Scientist: The target is a DUF2442 domain-containing protein from Actinomycetota, possibly just one domain of it: MRSTPLLVSATPTEGYGVHVVFEDGTAGDVDLSYLPDRGGVFAPLQDEEYFGRLRADAEAGTIVWPNDADIAPETLYAHARGRQAATA

The starting nanobody, numbered sequentially along its chain, is: QVQLQESGGGLVQAGGSLRLSCAASGNISSLGVMGWYRQAPGKEREFVAAITYRGSTNYADSVKGRFTISRDNAKNTVYLQMNSLKPEDTAVYYCASIDGDYWGQGTQVTVSS

The two are predicted to dock like this:
Amino acid sequence: MRSTPLLVSATPTEGYGVHVVFEDGTAGDVDLSYLPDRGGVFAPLQDEEYFGRLRADAEAGTIVWPNDADIAPETLYAHARGRQAATA
Amino acid sequence: QVQLQESGGGLVQAGGSLRLSCAASGNISSLGVMGWYRQAPGKEREFVAAITYRGSTNYADSVKGRFTISRDNAKNTVYLQMNSLKPEDTAVYYCASIDGDYWGQGTQVTVSS
Repeated sequence: MRSTPLLVSATPTEGYGVHVVFEDGTAGDVDLSYLPDRGGVFAPLQDEEYFGRLRADAEAGTIVWPNDADIAPETLYAHARGRQAATA
Repeated sequence: QVQLQESGGGLVQAGGSLRLSCAASGNISSLGVMGWYRQAPGKEREFVAAITYRGSTNYADSVKGRFTISRDNAKNTVYLQMNSLKPEDTAVYYCASIDGDYWGQGTQVTVSS
């Protein structure tokens, strides 16, 4: 059973920002600028145009890029509540 | 807090195999994008393998065909099966939650010729 509300929409904003809305009404702007430097499936995100090709995947409840890169729904939800993705 | 603990490293002869494990604990209900990185003495840390939340995998060219990443979400554990090991695979291997930016402390893998 999923404990995180499902993602309803995800819209690129500026730079590596994304506005996300969840089914429980939680919404926020998340900063994903830390992802491109992780390499692998995230390396293409160094191109901001490619970053903007993200989509909301209703079945997974999160965002996905064309090369199958994704993020845990819990990570997006935590960011939408105002927490930063990078933690020490 | 999420904590990652690697295990399964050790000393092995060239051509041998090892299986690394990475157990996640703390207040996380499922794993996100998980990966393995390695750092050999005097070198920069390099990407080895990743598995996404949805299960898609990606590998560095230097390990393709020899290493396999997998995960068991019920155990919050990620694995790296390393076959046909070479002396140049010698490094400290780190598990990471890539999308959550959490890192393990590392496990030493030493491949003797």

Colleague: All the structures and binding outcomes here are computed predictions, not measurements.

Scientist: The first trial combines R54Y in CDR2 with D101L in CDR3. How does it fare?

Colleague: Predicted affinity decreases sharply, so the starting design remains the reference. There, the binder's Arg54 forms a salt bridge with target Asp57 and rests against Ala60, Val64 and Asp70, while the binder's Asp101 pairs with target Arg38. The swaps remove both charges, and the variant yields no reliable complex. Lost charge pairing is a plausible cause, though I can't divide the blame.

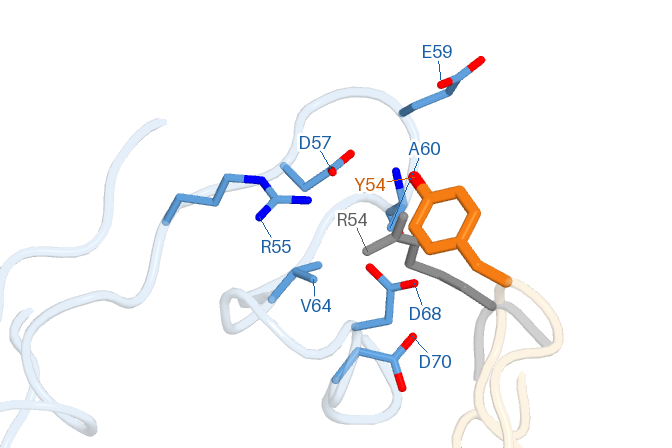
R54Y near target Arg55, Asp57 and Asp70, with the old side chain gray, the new one orange and target residues blue. Dashes in these pictures mark polar contacts in a single prediction; the discussion ignores those that don't recur across predictions.

Scientist: What about I98T, in CDR3?

Colleague: That swap is expected to help, and it becomes the reference. Ile98 lies against target Arg38 and Phe42. The smaller, more polar threonine still touches Phe42, and its backbone hydrogen-bonds to Arg38. The binder's Val33 also gains contact with target Val41, and its Asp99 trades target Ile71 for Phe42. Less bulk may let the loop settle more comfortably.

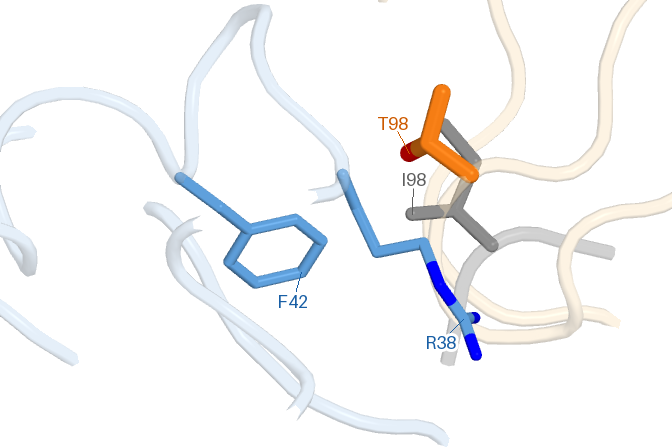
I98T beside target Arg38 and Phe42.

Scientist: With Thr98 in place, what does D99N do next door?

Colleague: The calculation strongly disfavors it. In the reference, Asp99 sits against target Phe42 and hydrogen-bonds through its backbone to Arg38. With asparagine, no dependable binding arrangement emerges. The two side chains are almost the same size, so I infer that the acidic group matters, perhaps because target Arg38 is close.

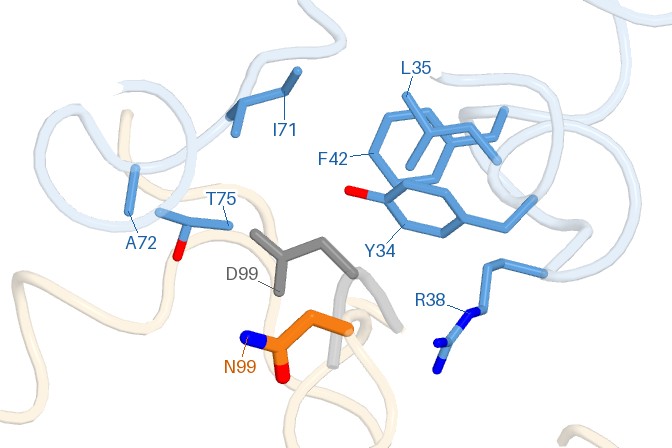
D99N among target Tyr34, Arg38, Phe42 and Ala72.

Scientist: And T52F, in CDR2?

Colleague: It is far inferior by the score. Thr52 only grazes the target loop from Asp68 to Asp70. Phenylalanine reaches target Val41, Phe42, Ala69 and Asp70, but the binder's Val33 loses Val41, and its Ser56 loses both its hydrogen bond and its contact with Asp68. The ring seems to win its place at its neighbors' expense.

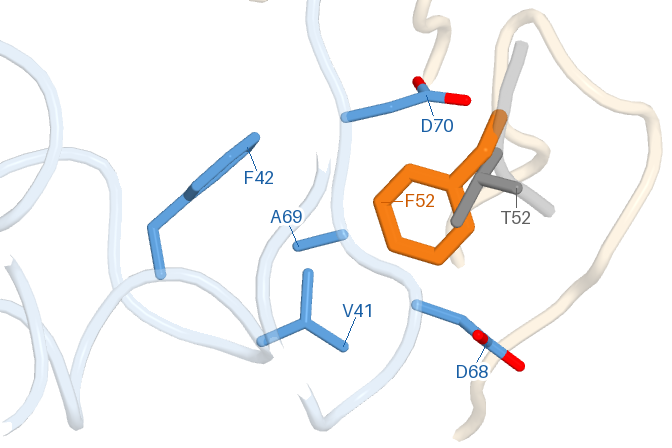
T52F with target Val41, Phe42 and Asp68 through Asp70.

Scientist: Suppose S29G in CDR1 comes together with Y53A in CDR2.

Colleague: The pair is expected to hurt badly. Ser29 rests on target Glu74, which glycine hardly reaches. Tyr53 lies over target Ala72 and Pro73, with a backbone hydrogen bond to Asp70, whereas alanine merely brushes Asp70. The binder shifts, and its Arg54 leaves target Ala60 and Asp70 for Asp68. Aromatic rings stack well on proline, so the tyrosine may be an anchor, but this trial doesn't isolate it.

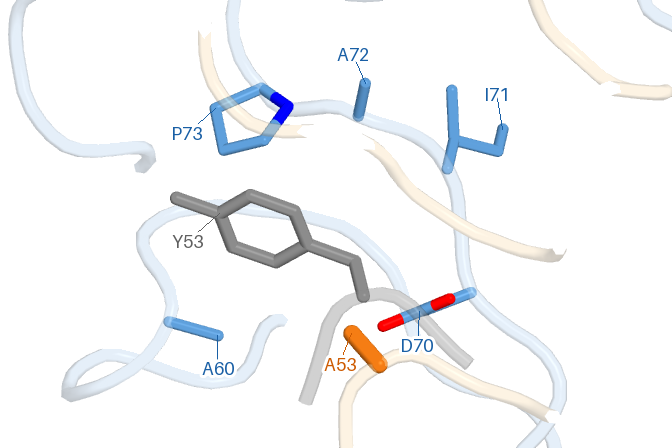
Y53A facing target Asp70, Ala72 and Pro73.

Scientist: Back in CDR3, how does D99G turn out?

Colleague: There is a large decrease in predicted affinity. Glycine has no side chain to replace that of Asp99 against target Phe42, and the model can't place the binder with confidence. Extra loop flexibility may contribute, but the loss of the acid is what this swap shares with asparagine.

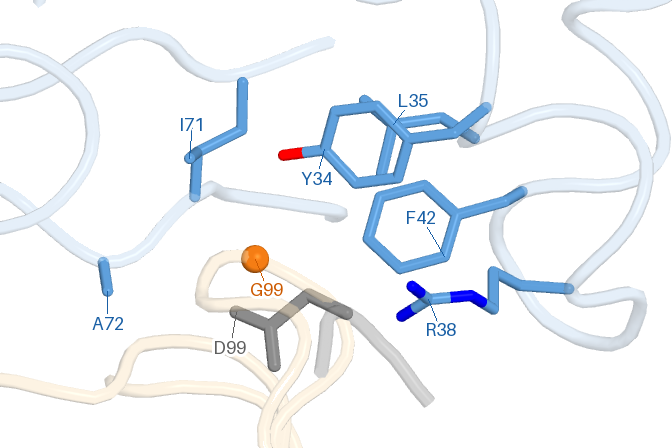
D99G near target Arg38, Phe42 and Ile71.

Scientist: What happens with D99E and G100L together in that loop?

Colleague: The calculation favors them, and both join Thr98 in the new reference. Glu99 keeps the charge, the backbone hydrogen bond to target Arg38 and the contact with Phe42. It also reaches Ile71 and hydrogen-bonds to the backbone of Ala72, although the binder's Thr98 slips off Phe42. Leu100 only skims target Arg38 and Thr75, much as glycine skims Arg38. The longer acid is a tempting explanation, but neither swap appears alone.

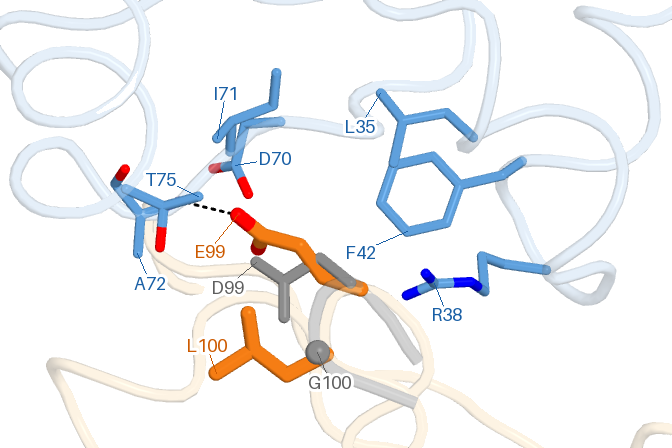
D99E and G100L with target Arg38, Phe42, Ile71, Ala72 and Thr75.

Scientist: From there, take S29R in CDR1 with Y53L in CDR2.

Colleague: By the score, that design is much inferior. Position 29 stays peripheral: serine grazes target Ala72, and arginine grazes Arg2 and Glu74. Leu53 retains the backbone hydrogen bond to target Asp70 and the contact with Pro73 but gives up Ala72, and the binder's Arg54 no longer packs against Asp70. Leucine may cover this patch less well than a flat ring, though the arginine could also contribute.

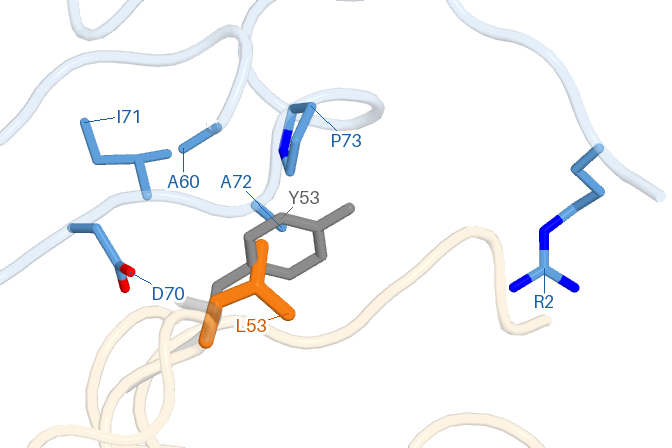
Y53L near target Asp70, Ala72 and Pro73.

Scientist: How about T52I and N58P, both in CDR2?

Colleague: Together they are expected to hurt a great deal. Ile52 presses on target Asp68 and Asp70, which threonine only grazes. Pro58 keeps the contact Asn58 makes with target Val41 but loses its hydrogen bond to the backbone of Asn67. Although the binder's Arg54 and Glu99 gain polar contacts, its Ser30, Val33 and Ser56 lose contacts with target Glu74, Val41 and Asp68, respectively. Crowding at 52 or a backbone constrained by proline could be responsible.

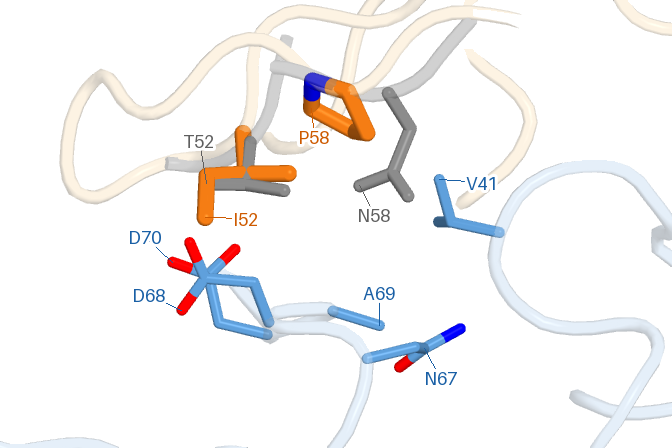
T52I and N58P beside target Val41 and Asn67 through Asp70.

Scientist: What does Y53L do by itself?

Colleague: Predicted affinity decreases steeply. Leucine holds the backbone hydrogen bond to target Asp70 and leans on that residue, but loses tyrosine's contacts with Ala72 and Pro73. Farther away, the binder's Ser30 and Glu99 lose hydrogen bonds to target Glu74 and Arg38. So this swap is damaging without S29R, which suggests that the tyrosine ring helps seat the whole interface.

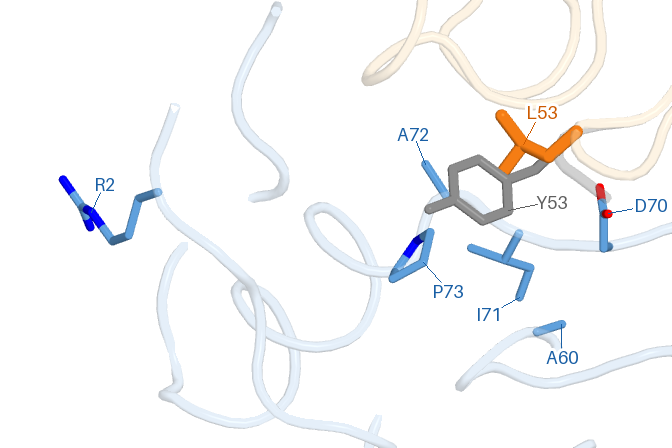
Y53L alongside target Asp70, Ile71, Ala72 and Pro73.

Scientist: And R54T in CDR2 with D101T in CDR3?

Colleague: They are heavily disfavored by the calculation. In this reference, Arg54 makes salt bridges with target Asp57 and Asp68, despite the like charge of target Arg55 nearby. Threonine hydrogen-bonds to Asp70 but loses those bridges and the packing on Ala60, Val64 and Asp70. Thr101 touches target Arg38 just as Asp101 does. The visible losses point to position 54, although removing the charge at 101 may matter too.

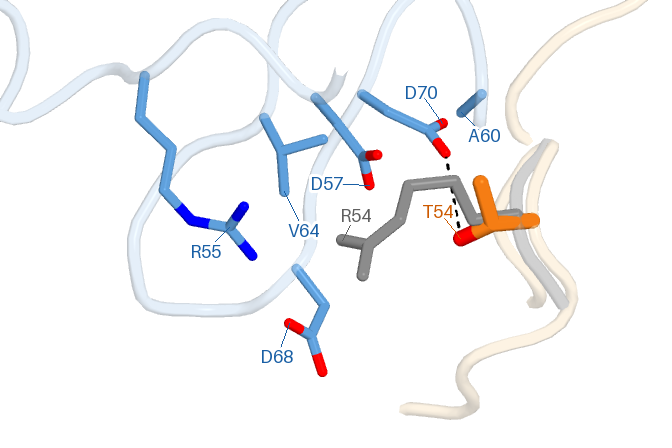
R54T among target Arg55, Asp57, Ala60, Val64, Asp68 and Asp70.

Scientist: What comes of G32A in CDR1 plus Y53R in CDR2?

Colleague: A large decrease in predicted affinity. Gly32 scarcely touches target Ala72, while alanine fits against Asp70, Ile71 and Ala72. Arg53 keeps target Pro73 but loses Ala72 and the backbone hydrogen bond to Asp70. The binder's Arg54 also loses its own backbone bond to Asp70 and lifts off Ala60 and Val64. Either the added methyl group or the missing ring could be displacing CDR2.

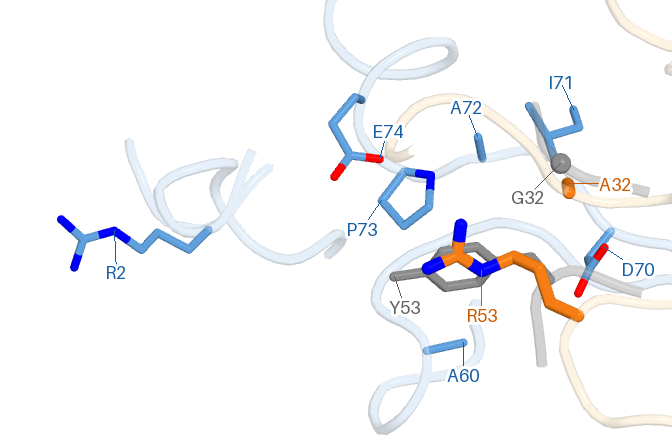
Y53R and G32A around target Asp70 through Glu74.

Scientist: Consider S56T in CDR2 with L100N in CDR3.

Colleague: That combination is inferior by the score, though less drastically. Thr56 still touches target Asp68 but lacks serine's hydrogen bond to it. Asn100, like leucine, makes only glancing contact with target Arg38 and Thr75, and the hydrogen bond to target Glu74 passes from the binder's Ser30 to Ser29. These small changes don't reveal which swap causes the decline.

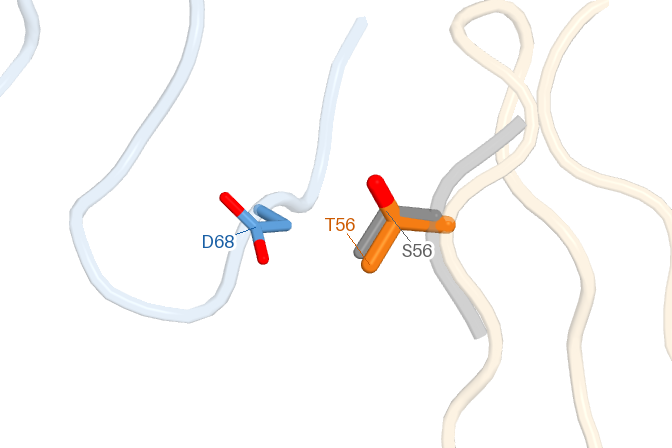
S56T next to target Asp68.

Scientist: How do G32I in CDR1 and D101Y in CDR3 fare?

Colleague: They are expected to hurt severely. In the reference, Gly32 sits just off target Ala72, and Asp101 lies against target Arg38. The variant gives no trustworthy complex, so there are no new contacts to read. Isoleucine may not fit where glycine does, and tyrosine removes a negative charge beside an arginine, but both explanations are conjecture.

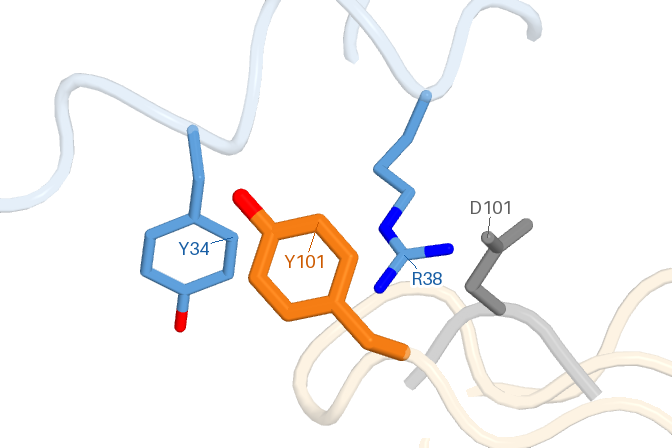
D101Y near target Tyr34 and Arg38.

Scientist: What about V33F alone, in CDR1?

Colleague: The calculation disfavors it by a wide margin. Val33 nestles against target Val41 and Phe42, and with phenylalanine the model finds no convincing way to dock the binder. That patch is hydrophobic, but it probably lacks room for so large a side chain.

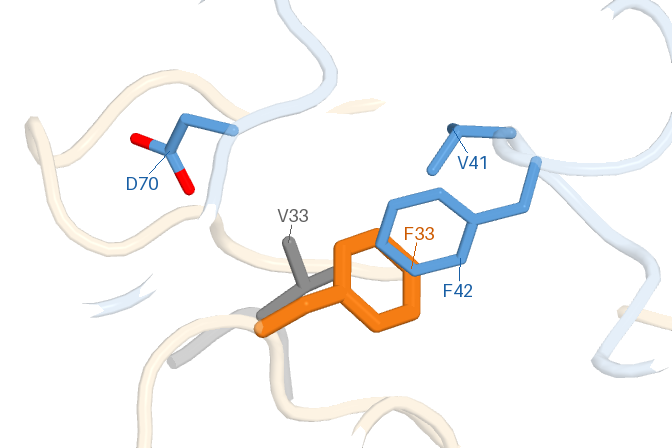
V33F facing target Val41, Phe42 and Asp70.

Scientist: And S30Y with V33P, in the same loop?

Colleague: Predicted affinity decreases, plainly but not steeply. Tyr30 replaces serine's hydrogen bond to target Glu74 with packing against Glu74 and Thr75. The compact Pro33 keeps target Val41 and Phe42 and adds Asp70. The binder's Glu99 gains target Tyr34 and Leu35 but loses its bond to the Ala72 backbone, and its Asn58 leaves Val41. The added contacts apparently don't repay the lost ones, and either swap could be the cause.

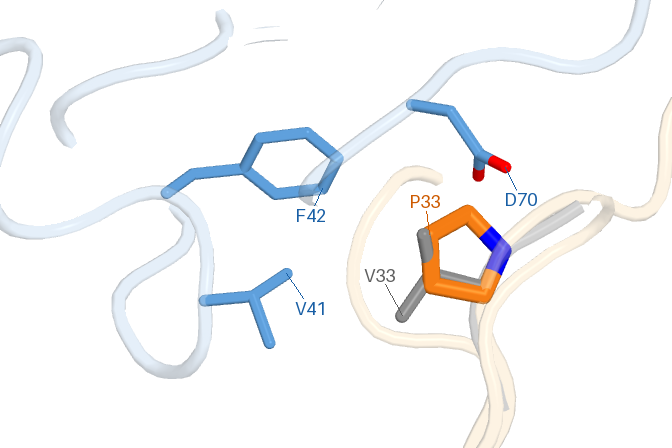
V33P with target Val41, Phe42 and Asp70.

Scientist: What does S56M do in CDR2?

Colleague: Predicted affinity is essentially unchanged, so the reference stays. Methionine touches target Asp68 without serine's hydrogen bond, while the binder's Arg54 gains a hydrogen bond to the Asp68 backbone and a salt bridge with Asp70. The serine's bond seems dispensable or readily compensated, so its loss alone is a weak explanation for the result of S56T with L100N.

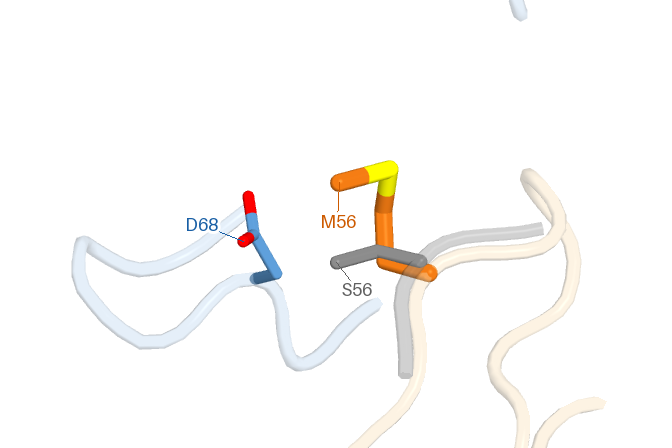
S56M beside target Asp68.

Scientist: Which design is best overall?

Colleague: The one carrying I98T, D99E and G100L. It is far superior to the start by the score, though its predicted interface is only moderately confident. Its sequence is: QVQLQESGGGLVQAGGSLRLSCAASGNISSLGVMGWYRQAPGKEREFVAAITYRGSTNYADSVKGRFTISRDNAKNTVYLQMNSLKPEDTAVYYCASTELDYWGQGTQVTVSS

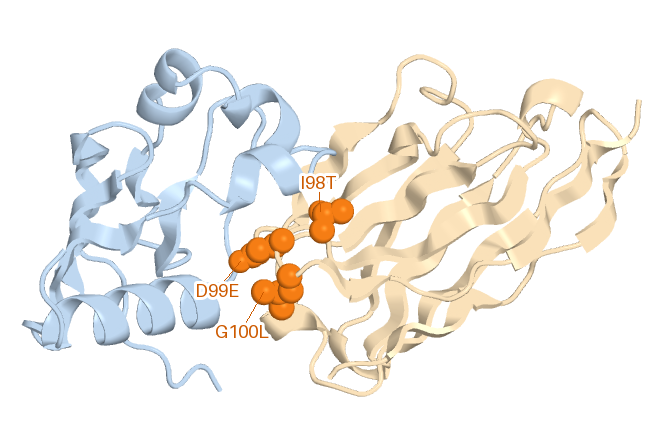
The whole final complex, with the target pale blue, the binder pale orange and side chains that differ from the start as orange spheres.

Scientist: So what does this target want from a binder?

Colleague: In CDR2, the predictions favor tyrosine at 53, covering target Ala72 and Pro73, and arginine at 54, reaching target Asp57 and Asp68, though the evidence for arginine comes from paired swaps. In CDR3, they favor threonine over isoleucine at 98 and an acid at 99, beside target Arg38 and Phe42, with Glu99 and Leu100 the best combination seen. A compact hydrophobic side chain at 33 suits target Val41 and Phe42.

The binder's Ser30, Asn58 and Asp101 make supporting contacts with target Glu74, Asn67 and Arg38, respectively, but their separate value is untested, while position 56 tolerates methionine. The predictions argue against bulky rings at 33 or 52, against removing the ring at 53 or the acid at 99, and, less certainly, against enlarging Gly32. They favor preserving the fit of neighboring residues over adding contacts that displace them.